The surface covered by this nanobody was a largely helical face of Mediator of RNA polymerase II transcription subunit 31 from Ostreococcus. It combined a nonpolar patch of alanines and phenylalanines with several positively charged arginines.

Target sequence: MPTDAPTPPTDAERFELELEFVQALANPAYAHFLAVEGFLDDDRLIQFIHHLQYFERPEYARYVLYPHALAFRRALTSRRFRRAMANPRFARRCAETQRATWARGPGRGARDVDA

Starting nanobody: QVQLQESGGGLVQAGGSLRLSCAASGGISSLDVMAWFRQAPGKAREFAAGIYLGMGITDYEDSVKGRFTISRDNAKNTMYLQMNSLKPEDTAVYYCAALGLNADSYEFTESDVDYWGKGTQVTVSS

Predicted starting complex, target first:
Amino acid sequence: MPTDAPTPPTDAERFELELEFVQALANPAYAHFLAVEGFLDDDRLIQFIHHLQYFERPEYARYVLYPHALAFRRALTSRRFRRAMANPRFARRCAETQRATWARGPGRGARDVDA
Amino acid sequence: QVQLQESGGGLVQAGGSLRLSCAASGGISSLDVMAWFRQAPGKAREFAAGIYLGMGITDYEDSVKGRFTISRDNAKNTMYLQMNSLKPEDTAVYYCAALGLNADSYEFTESDVDYWGKGTQVTVSS
């Protein structure tokens, strides 16, 4: 049976997959899809989103290319935000907010969270 | 210890505008959401508008959509509520509110709020 099982990812492969996912979450169209399909009601996915908070540590944050990704991940820990994401108008407003931030020159891994 | 201080309340005629401010100080780096709640006479405090601090994404109750705009000046750690087309039913004490997102059950009810301001009265006359 071992020859039929997929090979588990290495730690490096898992890190790359998680990095791709945490950045994909910052795409409001993708987050909207997850909400509509019921994935944001799955406790296992929500726990995984909590697990991805390790990207807020400096040694991992430097790999995050989109400055808003980490803030979006934090917002997804709110049930009200997850429920709002099922509304396509709300998702569109998130996308418009992101576009406005990029037009003003978003920083890499920027800390636009309050300080 | 986060401290929130509102200002800008007052008396205004129906159809008018008012801008509320909330200055935040203390351990504000732990905050994820700032919001305005309001309490009309004889009612509970209810969510009116909120902003996710990391992204600037805003959320509004249906009764204020299109009339109220929440914004923030990160340099001053100050949140604003621009209230346009005011109606007598907007009469309430307006509270600045703040919370961190450290659980997954937030609905932005009164019990979800970690820190409250003292409130500022808004009165809209006919």

All structures and binding effects described here were predicted by computation, and none was measured in an experiment. Residues are numbered sequentially along each chain, with no antibody numbering scheme.

In the starting model, the binder's second complementarity-determining region (CDR2) laid Tyr52, Met55 and Ile57 against the nonpolar patch around target Phe81. Binder Asp32 and Asp59 formed salt bridges with target Arg74 and Arg80, respectively, while CDR3 reached target Ile46 and the stretch from Ser78 to Arg83. Each step tested a binder mutation on the best design so far.

Step 1 introduced p.Asp104Leu in CDR3, and predicted affinity for the target improved. The aspartate had rested against target Ile46 and made a backbone hydrogen bond to target Arg82. Leucine instead lay against target His50, and binder Leu101 gained contact with target Arg74. A nonpolar side chain can cover a histidine ring without the cost of stripping water from a charge, which may explain the gain. The mutation was carried forward.

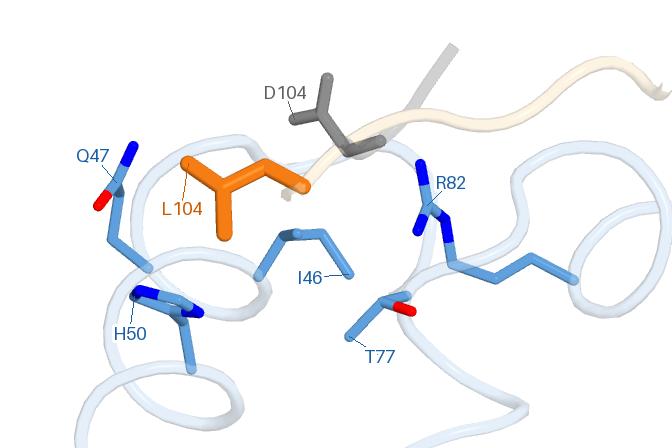
The site of p.Asp104Leu, with the old side chain in gray, the new one in orange, and target Ile46, His50 and Arg82 among the residues in blue. Dashes in these pictures mark polar contacts in a single prediction; the text goes by what most predictions agree on, which may be fewer bonds.

In step 2, p.Leu104Pro was predicted to hinder binding severely. Leucine had covered target His50, but with proline the binder could not be placed reliably. Proline restricts the backbone and has little reach, so it may have both distorted the loop and given up that contact. Leu104 stayed.

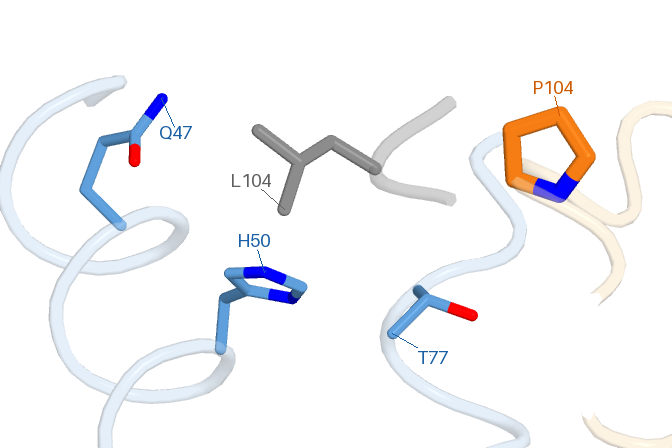
The p.Leu104Pro variant laid onto the earlier design's pose, beside target Gln47, His50 and Thr77.

The binder bearing p.Asp59Ser, a CDR2 mutation tried in step 3, fell far short of the best design so far in the predictions. Asp59 had lain against target Arg80 in a salt bridge, and the variant yielded no dependable bound arrangement. Serine is shorter and uncharged, which suggested that the charge pairing was an important anchor. The aspartate was retained.

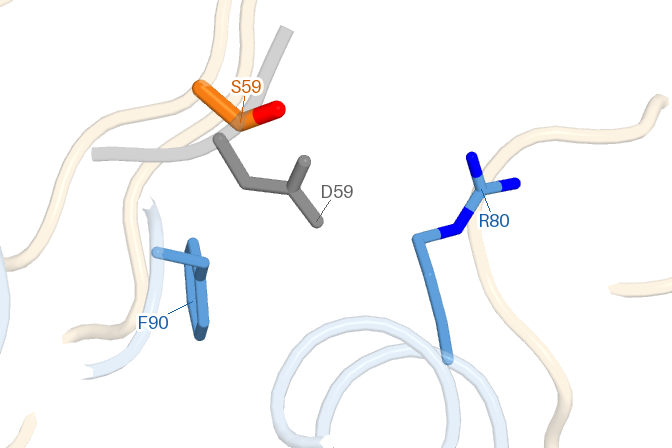
The site of p.Asp59Ser, with target Arg80 and Phe90.

The outcome of step 4, p.Met55Leu in CDR2, was a predicted gain in binding. Both side chains touched target Ala71, Phe72 and Phe81, so the contacts alone did not explain the difference. Possibly the branched, less flexible leucine gave up less freedom on settling into this nonpolar patch. Leu55 joined Leu104 in the best design so far.

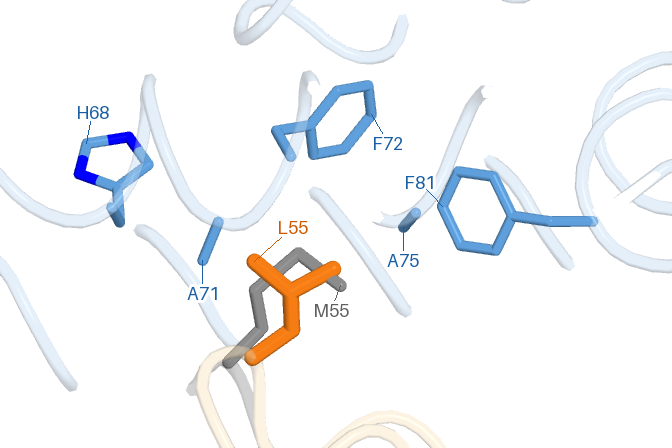
The site of p.Met55Leu, with target His68, Ala71, Phe72, Ala75 and Phe81.

What p.Thr58Ala did to modelled binding in step 5 was essentially nothing. This CDR2 threonine had been hydrogen-bonded to target Arg93 through both its backbone and its side chain. Alanine kept the backbone bond, so the hydroxyl appeared dispensable, perhaps because water could replace it. The mutation was not adopted.

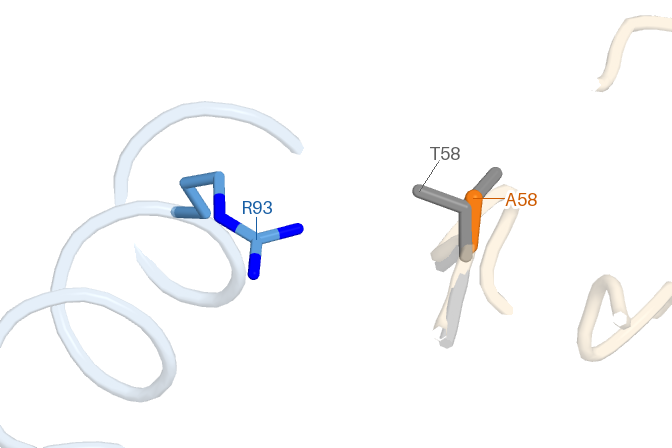
The site of p.Thr58Ala, next to target Arg93.

In the p.Asp59Tyr variant of step 6, the binder's predicted hold on the target was far weaker. Tyrosine removed the charge that had paired with target Arg80, and no convincing complex emerged. An aromatic ring can stack on arginine, yet it served no better here than the small serine had. The missing negative charge was the simplest shared explanation, and Asp59 remained.

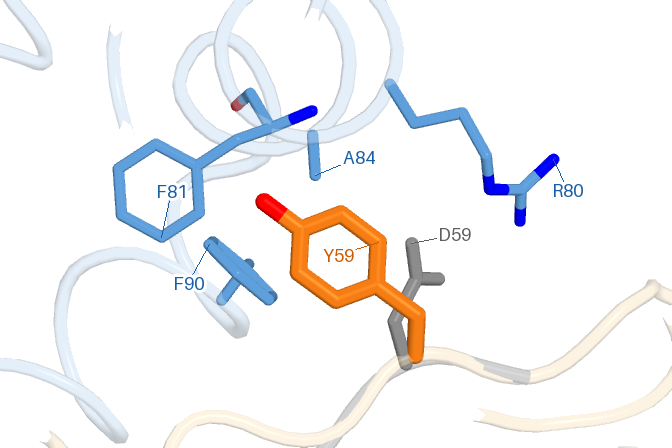
The p.Asp59Tyr variant laid onto the earlier design's pose, near target Arg80, Phe81, Ala84 and Phe90.

Computed affinity after step 7, p.Ile57Val in CDR2, was about unchanged. Isoleucine had touched target Phe90, Cys94 and Thr97, whereas valine, shorter by a carbon, no longer reached Thr97. Covering the more hydrophobic Phe90 and Cys94 seemed to be enough. The design kept Ile57.

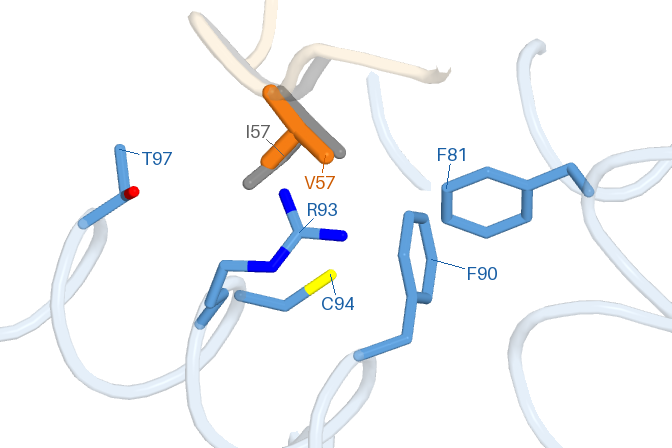
The site of p.Ile57Val, with target Phe81, Phe90, Arg93, Cys94 and Thr97.

Step 8 made p.Tyr52Ile in CDR2, which was predicted to hinder binding greatly. The tyrosine had fitted against target Ala75, Ser78 and Phe81 while hydrogen-bonding to Ser78. With isoleucine, the binder's position became uncertain. Isoleucine has neither a flat ring nor a hydroxyl, so hydrophobicity alone was apparently insufficient, and Tyr52 stayed.

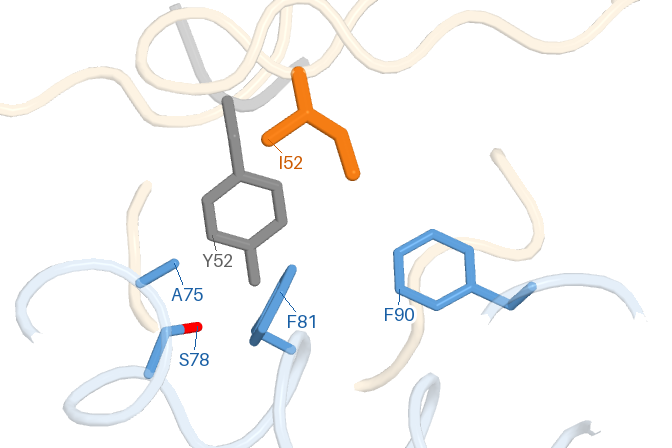
The site of p.Tyr52Ile, with target Ala75, Ser78, Phe81 and Phe90.

In step 9, the binder bearing p.Gly54Pro was predicted to perform far below the best design so far. This CDR2 glycine had only grazed target Ala71, yet the proline variant had no trustworthy placement. So faint a contact hardly accounted for the loss. More likely, the loop needed a backbone shape or a clearance that proline could not provide. Glycine was retained.

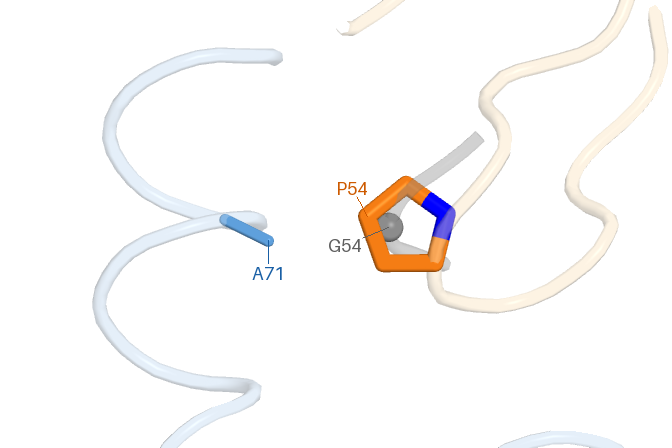
The p.Gly54Pro variant laid onto the earlier design's pose, beside target Ala71.

The computed outcome of p.Leu55Val, in step 10, was no real change in binding. Valine kept leucine's contacts with target Ala71 and Phe72 but lost Phe81, while binder Ile57 came to rest against target Arg93. A smaller branched hydrocarbon thus seemed adequate, perhaps helped by that neighboring contact. Leu55 remained in place.

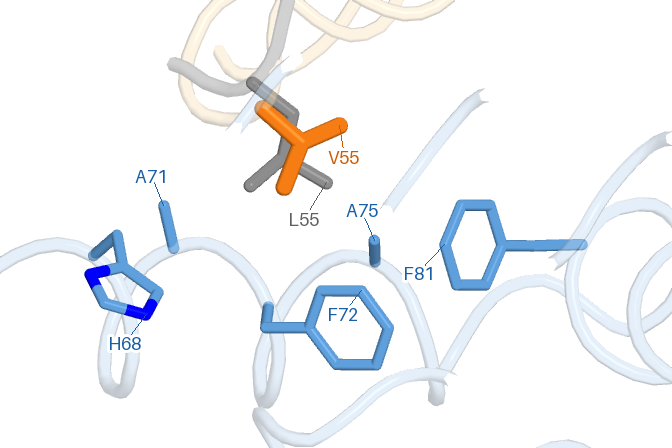
The site of p.Leu55Val, with target Ala71, Phe72, Ala75 and Phe81.

What p.Leu55Arg did in step 11 was reduce predicted binding. The nanobody adopted a different pose, in which the arginine merely brushed target Ala86 and the contacts with target Ala71, Phe72 and Phe81 were gone. Burying a long, charged side chain there was probably too costly, consistent with the better showing of leucine and valine. The mutation was discarded.

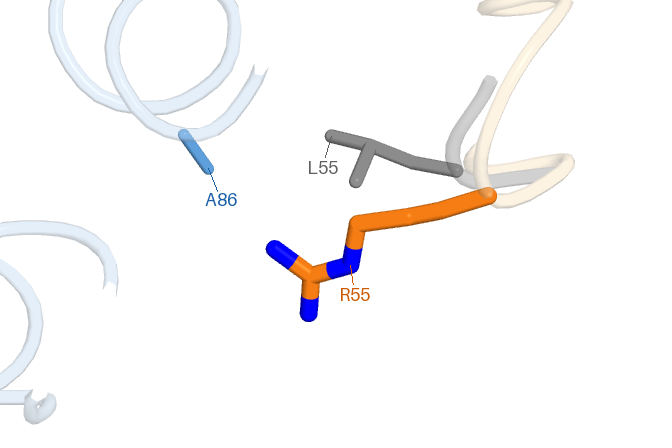
The site of p.Leu55Arg near target Ala86, with the old binder laid onto the new pose.

With p.Tyr52Gln, in step 12, the binder's modelled hold on the target was much weaker, and no reliable pose was found. Glutamine could in principle hydrogen-bond to target Ser78, but it lacks the broad ring that had covered target Ala75 and Phe81. Taken with the isoleucine result, this suggested that neither a polar group nor nonpolar bulk could stand in for tyrosine, which was kept.

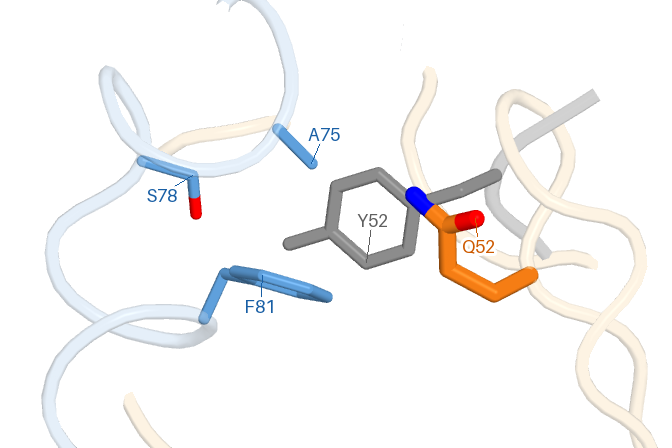
The site of p.Tyr52Gln, with target Ala75, Ser78 and Phe81.

Predicted affinity after step 13, p.Leu101His in CDR3, was reduced. Leucine had leaned on target Arg74, whereas histidine found no lasting partner. Elsewhere, the salt bridge between binder Glu61 and target Arg80 disappeared. Arginine has a hydrocarbon stem beneath its charged tip, and leucine plausibly suited that stem better than a polar ring did. Leu101 stayed.

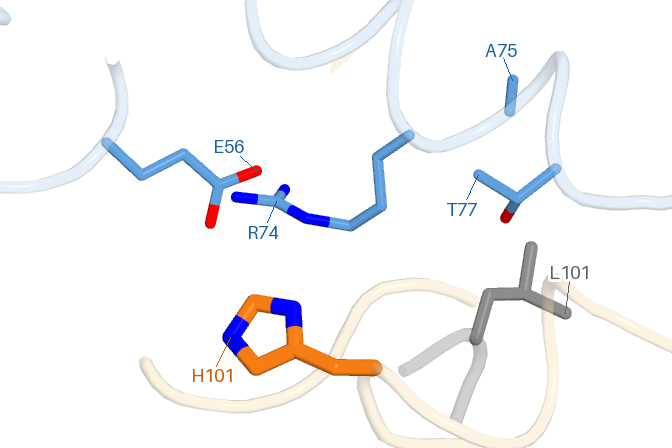
The site of p.Leu101His, with target Glu56, Arg74, Ala75 and Thr77.

For this binder, the CDR3 mutation p.Ala103Gln of step 14 was predicted to be binding-neutral. Alanine had made only glancing contact with target His50 and Thr77, and glutamine merely skimmed Thr77. The longer polar side chain apparently found nothing useful to engage, and it was not carried forward.

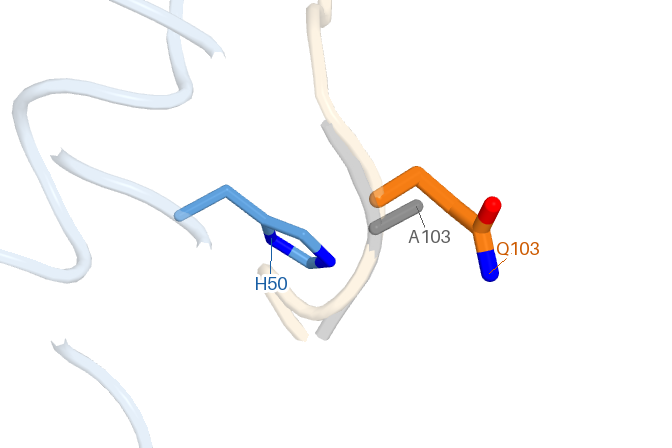
The site of p.Ala103Gln, beside target His50.

In step 15, the binder bearing p.Ser105Tyr in CDR3 was computed to perform like the best design so far. Serine had hydrogen-bonded to target Arg82. Tyrosine instead hydrogen-bonded to target Asp43, lay against target Ile46 and Arg79, and paired its backbone with that of target Thr77. These new contacts may only have offset the lost bond and the cost of fitting a large ring. Ser105 was retained.

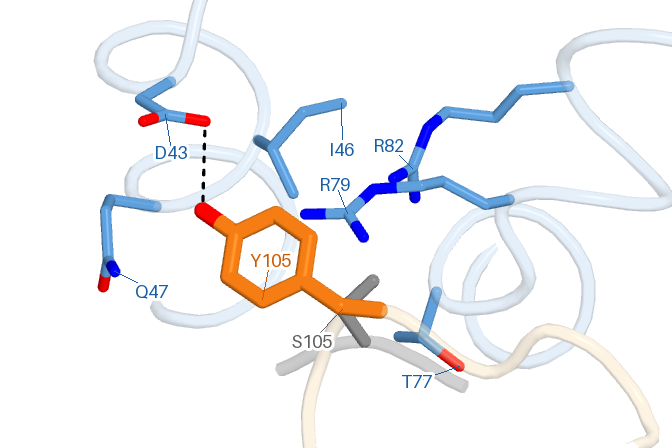
The site of p.Ser105Tyr, with target Asp43, Ile46, Thr77, Arg79 and Arg82.

The outcome of step 16, p.Phe108Glu in CDR3, was no appreciable change in predicted binding. Glutamate preserved phenylalanine's contacts with target Ser78 and Arg80 and added a hydrogen bond to Ser78. Meanwhile, binder Leu104 gained contact with target Ile46, and binder Glu107 lost its salt bridge to target Arg83. The gains and the loss may have cancelled, and the design kept Phe108.

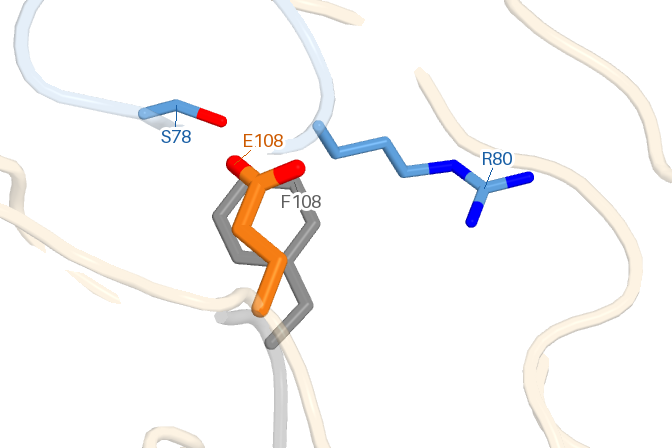
The site of p.Phe108Glu, with target Ser78 and Arg80.

The effect of p.Asp32Phe, made in CDR1 at step 17, was to reduce modelled binding sharply. Aspartate had sat against target Arg74 in a salt bridge. Phenylalanine still touched Arg74 and spread onto target Ala75 and Ser78, but it could not pair with the charge. As at binder position 59, an acid facing an arginine seemed worth more than an aromatic ring. Asp32 stayed.

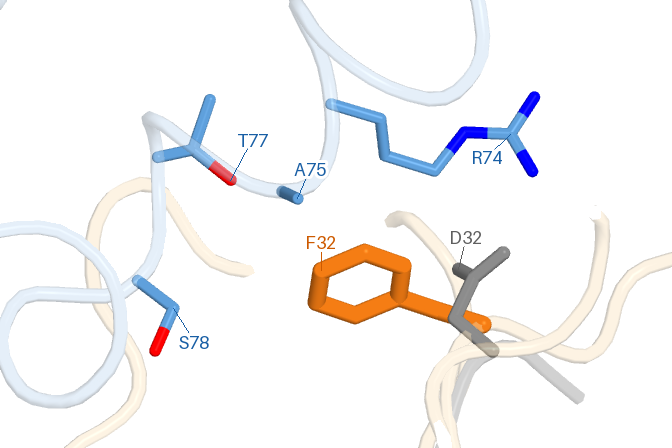
The site of p.Asp32Phe, with target Arg74, Ala75, Thr77 and Ser78.

In the p.Ala103Arg variant of step 18, the binder's predicted hold on the target was far stronger. Where alanine had scarcely reached target His50 and Thr77, Arg103 made a backbone hydrogen bond to His50. Binder Leu104 also gained contact with target Ile46, and the binder's framework residue Arg72 recovered the salt bridge to target Asp114 seen in the starting model. Arg103 formed no salt bridge itself, so direct charge pairing did not explain the gain. It may have shifted the seating of the loop in a way that glutamine had not. The mutation was kept.

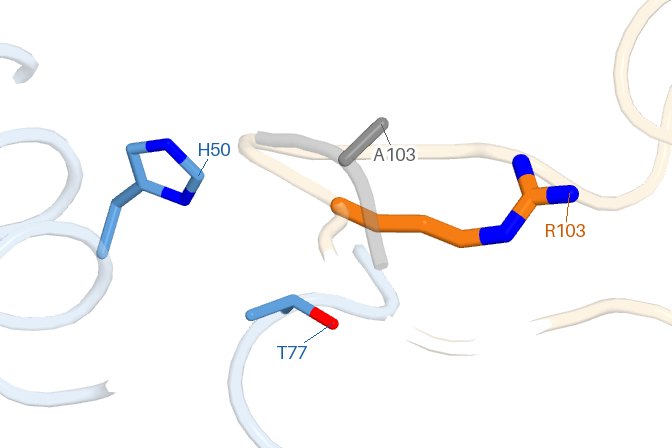
The site of p.Ala103Arg, with target His50 and Thr77.

The best design overall combined p.Met55Leu, p.Ala103Arg and p.Asp104Leu. It was predicted to bind far better than the starting nanobody, and its interface was modelled with confidence.

Final nanobody: QVQLQESGGGLVQAGGSLRLSCAASGGISSLDVMAWFRQAPGKAREFAAGIYLGLGITDYEDSVKGRFTISRDNAKNTMYLQMNSLKPEDTAVYYCAALGLNRLSYEFTESDVDYWGKGTQVTVSS

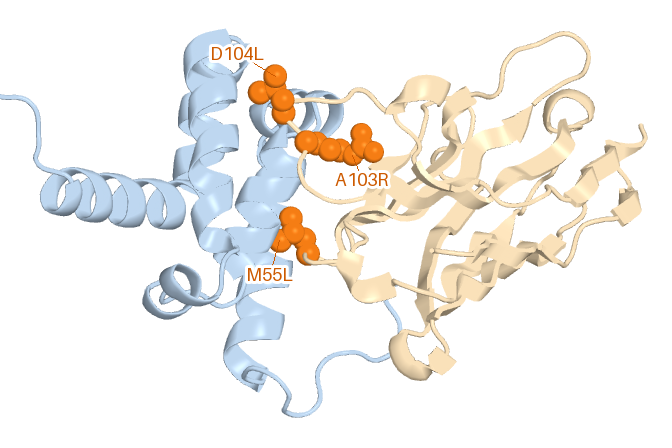
The whole final complex, with the target in pale blue, the binder in pale orange, and the side chains that differ from the start as orange spheres.

Against this target, the predictions favored a nonpolar core flanked by acids that meet the target's arginines. Binder positions 32 and 59 called for aspartate, facing target Arg74 and Arg80. Position 52 called for tyrosine, which both covered target Ala75 and Phe81 and hydrogen-bonded to Ser78. Branched nonpolar side chains suited binder position 55 against target Ala71 and Phe72, position 57 against target Phe90 and Cys94, and position 101 against target Arg74. Around target Ile46 and His50, the favored binder combination was Arg103 with Leu104.

Binder positions 58, 105 and 108 each tolerated the replacement tried, and added contacts there did not improve predicted binding. The changes to avoid, according to the predictions, were loss of the acid at 32 or 59, a nonaromatic residue at 52, arginine at 55, histidine at 101, and proline at 54 or 104.